The target is a metallopeptidase family protein from Verrucomicrobiota.

Target sequence: MRLPKYDWPKLERIAGTVVKACLDDLPDEIRDQAGKVTCLYRHYHPNAPHVDPEAMYMLGEYISYGEDSGSIDESGVIALYLGAIAWYCEDEDFVFEDEVQTTFLHELGHHFGWDEEEVEERGL

Starting minibinder sequence: SAIRELAEEVAEILEAYIEAGVSDELREEVIQKIREAKNGNPELRAELRKTQKGRQLLHFIFILIKYLEESNDEETLREYFRVLQKFIEEN

Modelled complex:
């Protein structure tokens, strides 16, 4: 199966703008710590489509470099899989920017140690 | 849960197709059944759209449909079945 191709520089610029807006809108008490997270803009998960079919639907991922992912002082990486997000938006007729925001905030919740219920309570 | 409900329905359709021998003659019928499972219950679909896991399931089923439009390799379909089983087990 072939993965769709997109205008990657355009999607990356849009995603970067959305992520910056998300960070700027955070409460003051967590904004500085959220800014320590590195955001990577990838086309698709590296295992898609050949190694793991699960990788094809992954929209984002939080990667902790510390052993205690609940530590607010630890740096981490959020990967956004822009091709998967764009493809999902075409399928569901959603706005790309809205899904980038939703995916980013979901993964950011993992940086702060929020469990899935806490993330879902915030509509993420 | 909404996730389990949809994943079980699609998994049953896919399993029946695999057990029937993964024939080209049945492929279009299977695609139609999976589309109806995904899209035929607006309330279920709206509930699934509320969480990341539900959105991932909807997108995975779309990917399964796109695969079936062009291919029907049994090993690949068994991998997709395993993904559906993980959705069921986790939800």

All structures and binding effects described here are predicted by computation rather than measured in a laboratory.

Round 1 tests R55K against the starting design, our first reference. In helix 4, binder Arg55 lies against target Tyr88 and forms a salt bridge with Glu99. Could you tell me whether R55K improves predicted affinity?

Result: No, predicted affinity is steady, and the reference stays. Lys55 keeps both interactions, suggesting that either positive side chain can serve here.

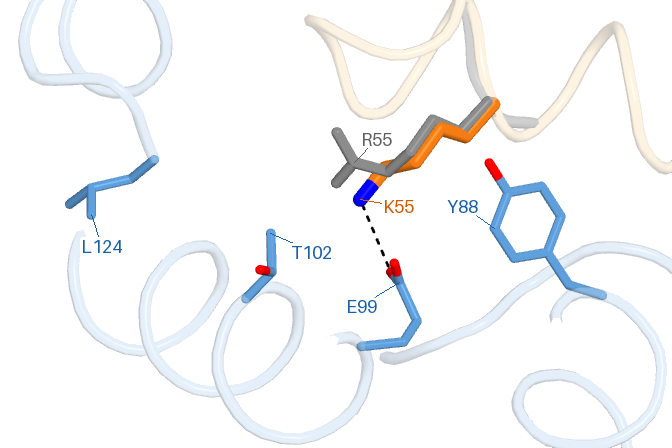
R55K near target Tyr88 and Glu99, with the old side chain gray, the new one orange and target residues blue. In every panel, a dashed line is a polar contact in that particular model; some don't hold up in repeat predictions, and the text doesn't count them.

Round 2 is H59D/K86Y. Binder His59, in helix 4, touches target Tyr57, Trp87 and Tyr88, while Lys86, in helix 5, pairs with target Glu54. Does H59D/K86Y give better predicted affinity than the reference has?

Result: No, far poorer predicted affinity, with no reliable bound arrangement. Burying a negative charge among aromatic rings may be costly, though the mutations are not tested separately.

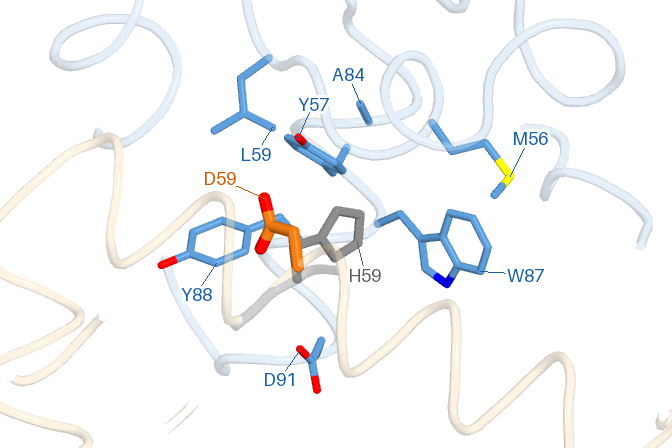
H59D laid onto the earlier design's pose, near target Tyr57, Trp87 and Tyr88.

Round 3 is I63P/F87L. Binder Ile63, in helix 4, contacts target Met1, Met56, Tyr57 and Trp87, and binder Phe87, in helix 5, also meets Tyr57. Is this variant predicted to bind more tightly than the reference?

Result: No; predicted binding is far weaker, and the binder cannot be placed with confidence. Proline is the likelier culprit, since it disrupts a helix's backbone hydrogen bonds.

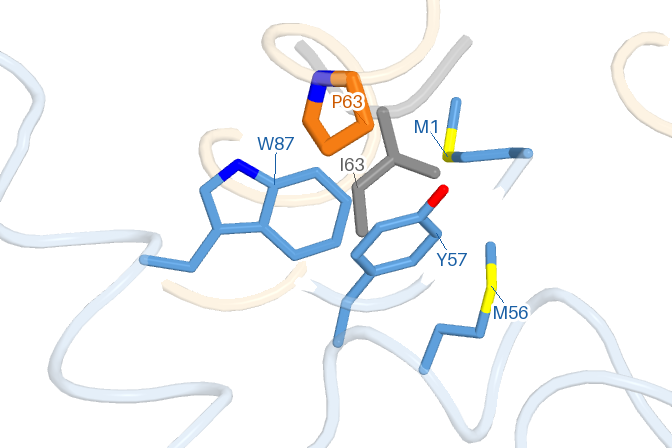
I63P with target Met1, Met56, Tyr57 and Trp87.

Round 4 is R55M/L58F, both in helix 4. Binder Arg55 pairs with target Glu99, whereas Leu58 only grazes target Asp91 and Glu92. What is the expected binding outcome?

Result: Probably greatly diminished binding. No dependable complex emerges. Methionine cannot replace the polar link to target Glu99, which may explain the loss, but this pair alone cannot settle the cause.

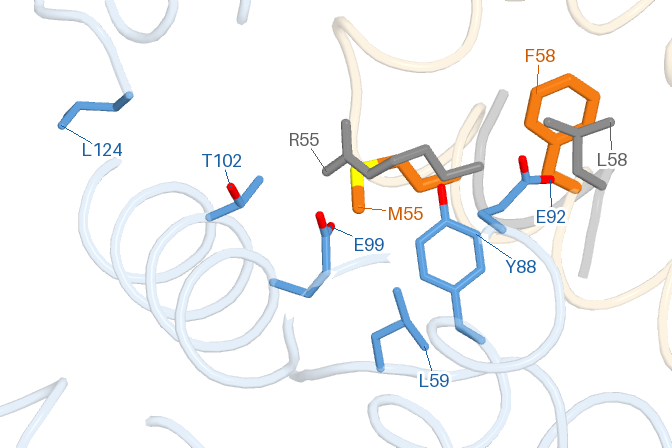
R55M/L58F with target Tyr88, Glu92 and Glu99.

Round 5, F87A, removes the helix 5 ring that rests on target Tyr57. Can you say whether it improves predicted affinity?

Result: No, predicted affinity holds steady, and the mutation is not kept. Ala87 makes no lasting target contact, while binder Phe60 gains one with target Pro53. The ring at binder position 87 appears dispensable.

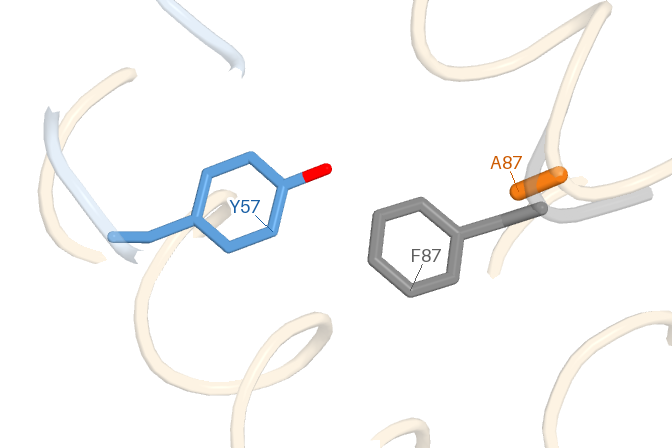
F87A beside target Tyr57.

Round 6, K86N, replaces the helix 5 lysine that lies along target Glu54 and forms a salt bridge with it. Does K86N give better modelled affinity than the reference has?

Result: No, about equal modelled affinity, so the reference stands. Asn86 hydrogen-bonds to the same glutamate, so a neutral polar partner seems sufficient.

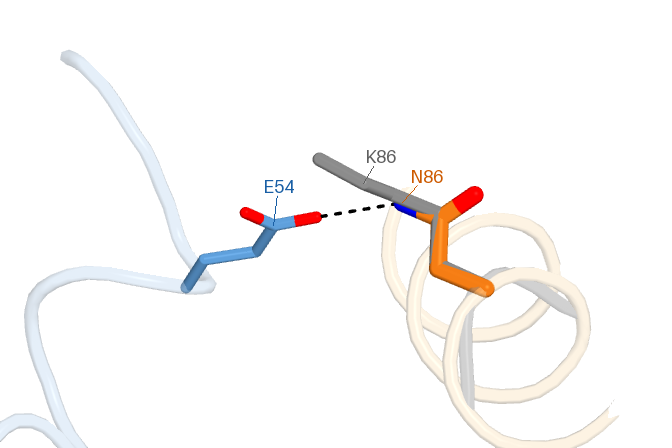
K86N beside target Glu54.

Round 7 is L58K/F60H, in helix 4. Binder Leu58 scarcely reaches target Asp91 and Glu92, and Phe60 leans on target Tyr57. Is the variant expected to bind more tightly than the reference?

Result: No; expected binding is much weaker, with no trustworthy placement. Making both hydrophobic positions polar may disturb the interface or the binder's own packing.

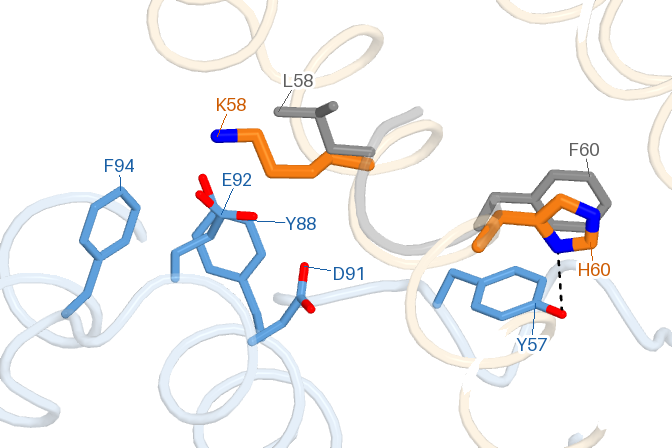
L58K/F60H with target Tyr57, Asp91 and Glu92.

Round 8, Y80F, removes the hydroxyl from a helix 5 ring that touches target Pro53 and Met56. What binding outcome should we expect?

Result: Predicted binding improves greatly, and this becomes the reference. Phe80 retains the Pro53 contact but not Met56. Elsewhere, binder Arg55 gains a hydrogen bond to target Tyr88 and contact with Phe94, and binder Leu58 settles against target Glu92. The spot may be snug and nonpolar, so that losing the hydroxyl lets the binder seat better.

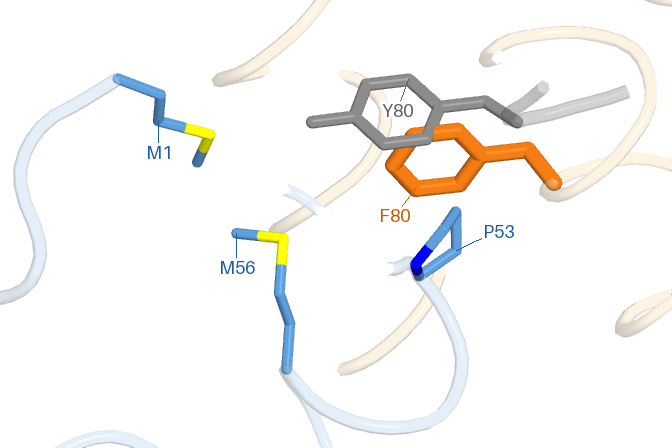
Y80F with target Met1, Pro53 and Met56.

Round 9 is R55Y/Q56H, in helix 4. Binder Arg55 now engages target Tyr88, Phe94 and Glu99, and Gln56 touches target Tyr57. Would you tell me whether this pair improves predicted affinity?

Result: No, predicted affinity drops sharply, and the bound arrangement is uncertain. Tyrosine may be too bulky to preserve the link to target Glu99, although Q56H could also be responsible.

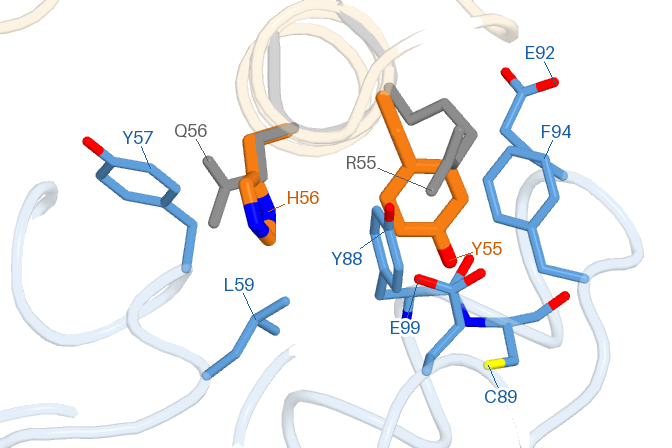
R55Y/Q56H laid onto the earlier design's pose, near target Tyr57, Tyr88 and Glu99.

Round 10 is F60L/K66L, also in helix 4. Binder Phe60 contacts target Pro53 and Tyr57, while Lys66 just brushes target Met1. Does the pair give better computed affinity than the reference has?

Result: No, poorer computed affinity. Leu60 keeps Tyr57 but loses Pro53, and Leu66 reaches target Trp87. Losing the broad aromatic surface may outweigh the added contact.

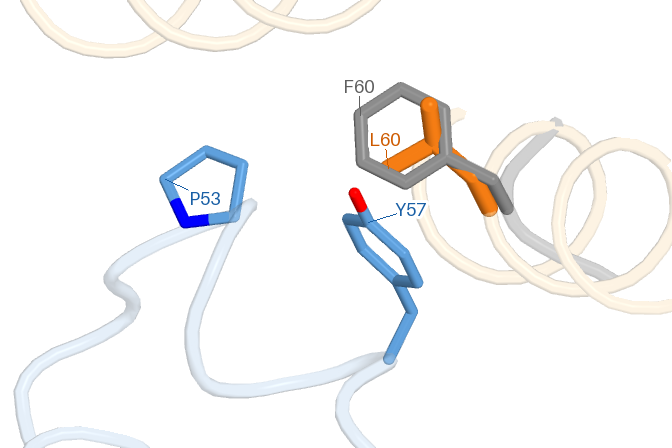
F60L with target Pro53 and Tyr57.

Round 11 is K66L/E79K. Binder Lys66 again has only a glancing contact with target Met1, and Glu79, in helix 5, sits against target Pro53. Is this variant predicted to bind more tightly than the reference?

Result: Yes, it is predicted to bind more tightly, and both mutations carry forward. Leu66 rests on Met1, Lys79 stays on Pro53, and binder Gln52 gains hydrogen bonds to target Glu99 and Thr103. Leucine plausibly suits its nonpolar neighbour, and lysine the generally acidic site, but neither earns sole credit. The outcome also points toward F60L as the liability in round 10.

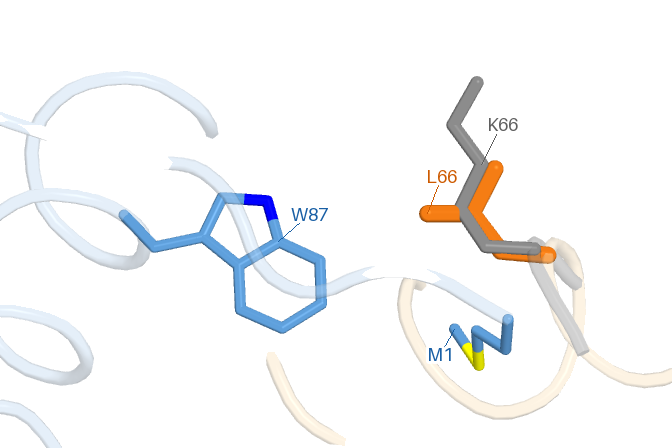
K66L with target Met1 and Trp87.

Round 12, Q56E, places a charge where the helix 4 glutamine touches target Tyr57 and Leu59. What is the expected effect on binding?

Result: Probably much weaker binding. Glu56 keeps those neighbours, while binder Gln52 trades its hydrogen bonds to target Glu99 and Thr103 for one to His106. Since the shape hardly changes, the likely cost is a partly buried negative charge facing an acidic target.

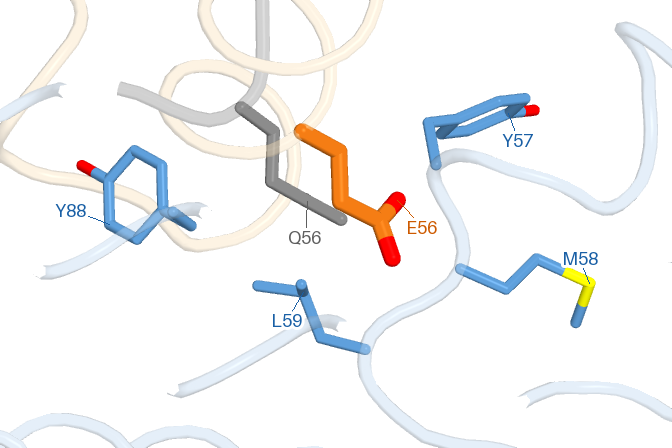
Q56E with target Tyr57, Met58 and Leu59.

Round 13 is R55H/L58F. In helix 4, binder Arg55 holds target Tyr88, Phe94 and Glu99, and Leu58 touches target Glu92. Could you say whether these mutations improve predicted affinity?

Result: Yes, predicted affinity improves, giving a new reference. His55 lies against Tyr88 and Phe94 and hydrogen-bonds to Glu99, while Phe58 stays on Glu92. Binder Lys38 gains a salt bridge to target Asp91, and binder Gln56 a hydrogen bond to the backbone of target Leu59. L58F fares badly alongside methionine in round 4, so a polar link from position 55 may be what matters, although the reference has changed in between.

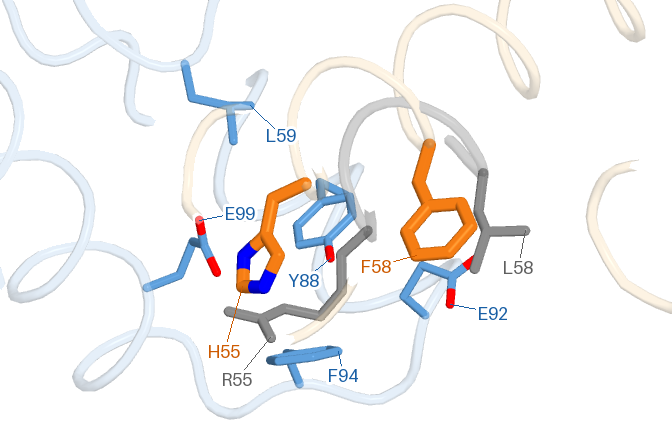
R55H/L58F with target Tyr88, Glu92, Phe94 and Glu99.

Round 14, F62K, replaces a helix 4 ring lying against target Trp87 and Asp91. Does it give better predicted affinity than the reference has?

Result: No, far poorer predicted affinity. Lys62 touches both residues, adding a salt bridge to Asp91 and a hydrogen bond to the Trp87 backbone, but binder Lys38 and Gln56 lose their recently gained links. The new polar bonds apparently cannot repay the lost aromatic packing and the cost of stripping water from lysine.

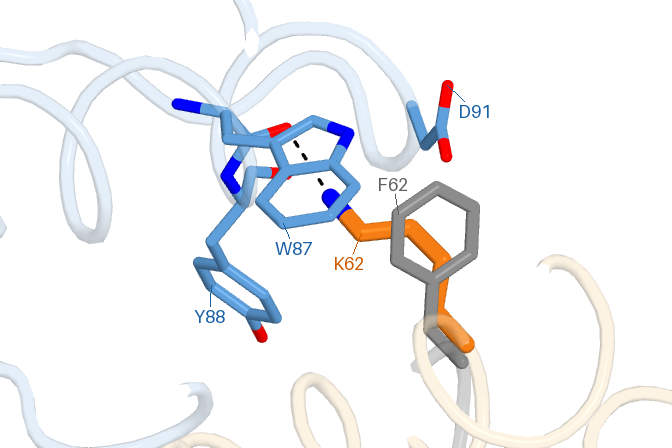
F62K with target Trp87, Tyr88 and Asp91.

Round 15, F80W, enlarges the helix 5 ring resting on target Pro53. Is this variant modelled to bind more tightly than the reference?

Result: No; modelled binding is far weaker, without a convincing bound structure. Both tyrosine and tryptophan trail phenylalanine here, suggesting little room for extra bulk or polar groups.

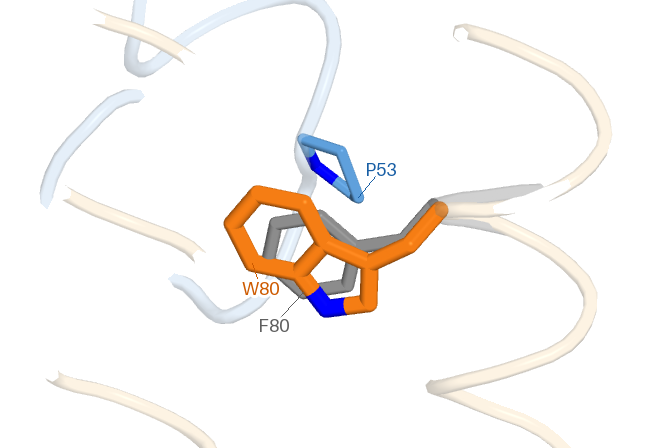
F80W beside target Pro53.

Round 16 is I63W/L66K, in helix 4. Binder Ile63 meets target Met1, Met56 and Tyr57, while Leu66 meets target Met1 and Trp87. What is the expected binding outcome?

Result: Probably severely diminished binding. Trp63 spreads across target Met1, Leu3, Tyr44, Met56 and Trp87 and hydrogen-bonds to the Met56 backbone, but leaves Tyr57. Lys66 keeps only Trp87, and binder Gln56 loses its hydrogen bond to the target backbone. The large ring may shift the helix, and undoing K66L may add to the cost.

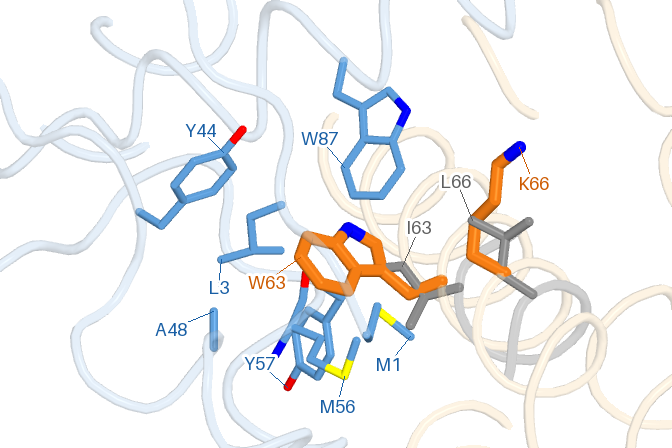
I63W/L66K with target Met1, Leu3, Tyr44, Met56 and Trp87.

Round 17, H59M, changes the helix 4 histidine nestled among target Tyr57, Leu59, Trp87 and Tyr88. Can you tell me whether it improves predicted affinity?

Result: No, predicted affinity drops, and the reference stays. Met59 keeps the aromatic neighbours and exchanges target Leu59 for Ala84, while binder Ile63 shifts from target Tyr57 to Trp87. The contacts do not clearly explain the loss, though a flat polar ring may fit better than a flexible chain.

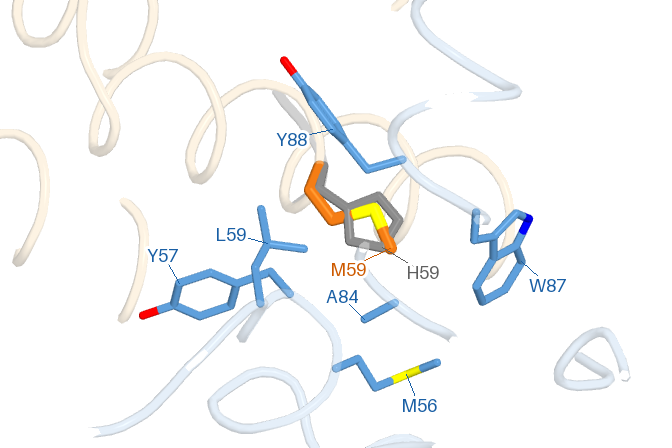
H59M with target Tyr57, Leu59, Ala84, Trp87 and Tyr88.

The best design is the one from round 13. It carries R55H/L58F/K66L/E79K/Y80F and is predicted to bind far better than the start, with a confidently modelled interface.

Final sequence: SAIRELAEEVAEILEAYIEAGVSDELREEVIQKIREAKNGNPELRAELRKTQKGHQLFHFIFILILYLEESNDEETLRKFFRVLQKFIEEN

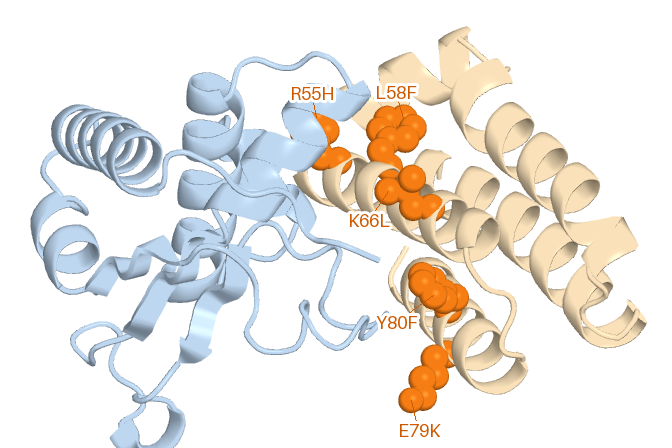
The final complex, with the target pale blue, the binder pale orange and side chains that differ from the start as orange spheres.

The predictions favor a binder that lays helix 4 across target Tyr57, Trp87 and Tyr88, while binder Lys38, Arg45 and Arg49 meet the acidic patch at target Asp91 and Glu92. Along that helix, they favor neutral Gln56, a histidine ring at 59 and aromatic Phe62. Paired mutations suggest, less directly, keeping Phe60, moderately sized hydrophobic residues at 63 and 66, a nonpolar residue at 58, and a side chain at 55 able to bond to target Glu99.

In helix 5, the clearest preference is Phe80 against target Pro53. Lys79 is favored in company with Leu66, while binder position 86 tolerates asparagine and 87 tolerates alanine. The predictions discourage negative charge at 56, lysine at 62 and rings larger than phenylalanine at 80, and probably also aspartate at 59 and proline or tryptophan at 63. Extra contacts alone do not assure better predicted binding, so match each side chain's size and polarity to the surface it faces.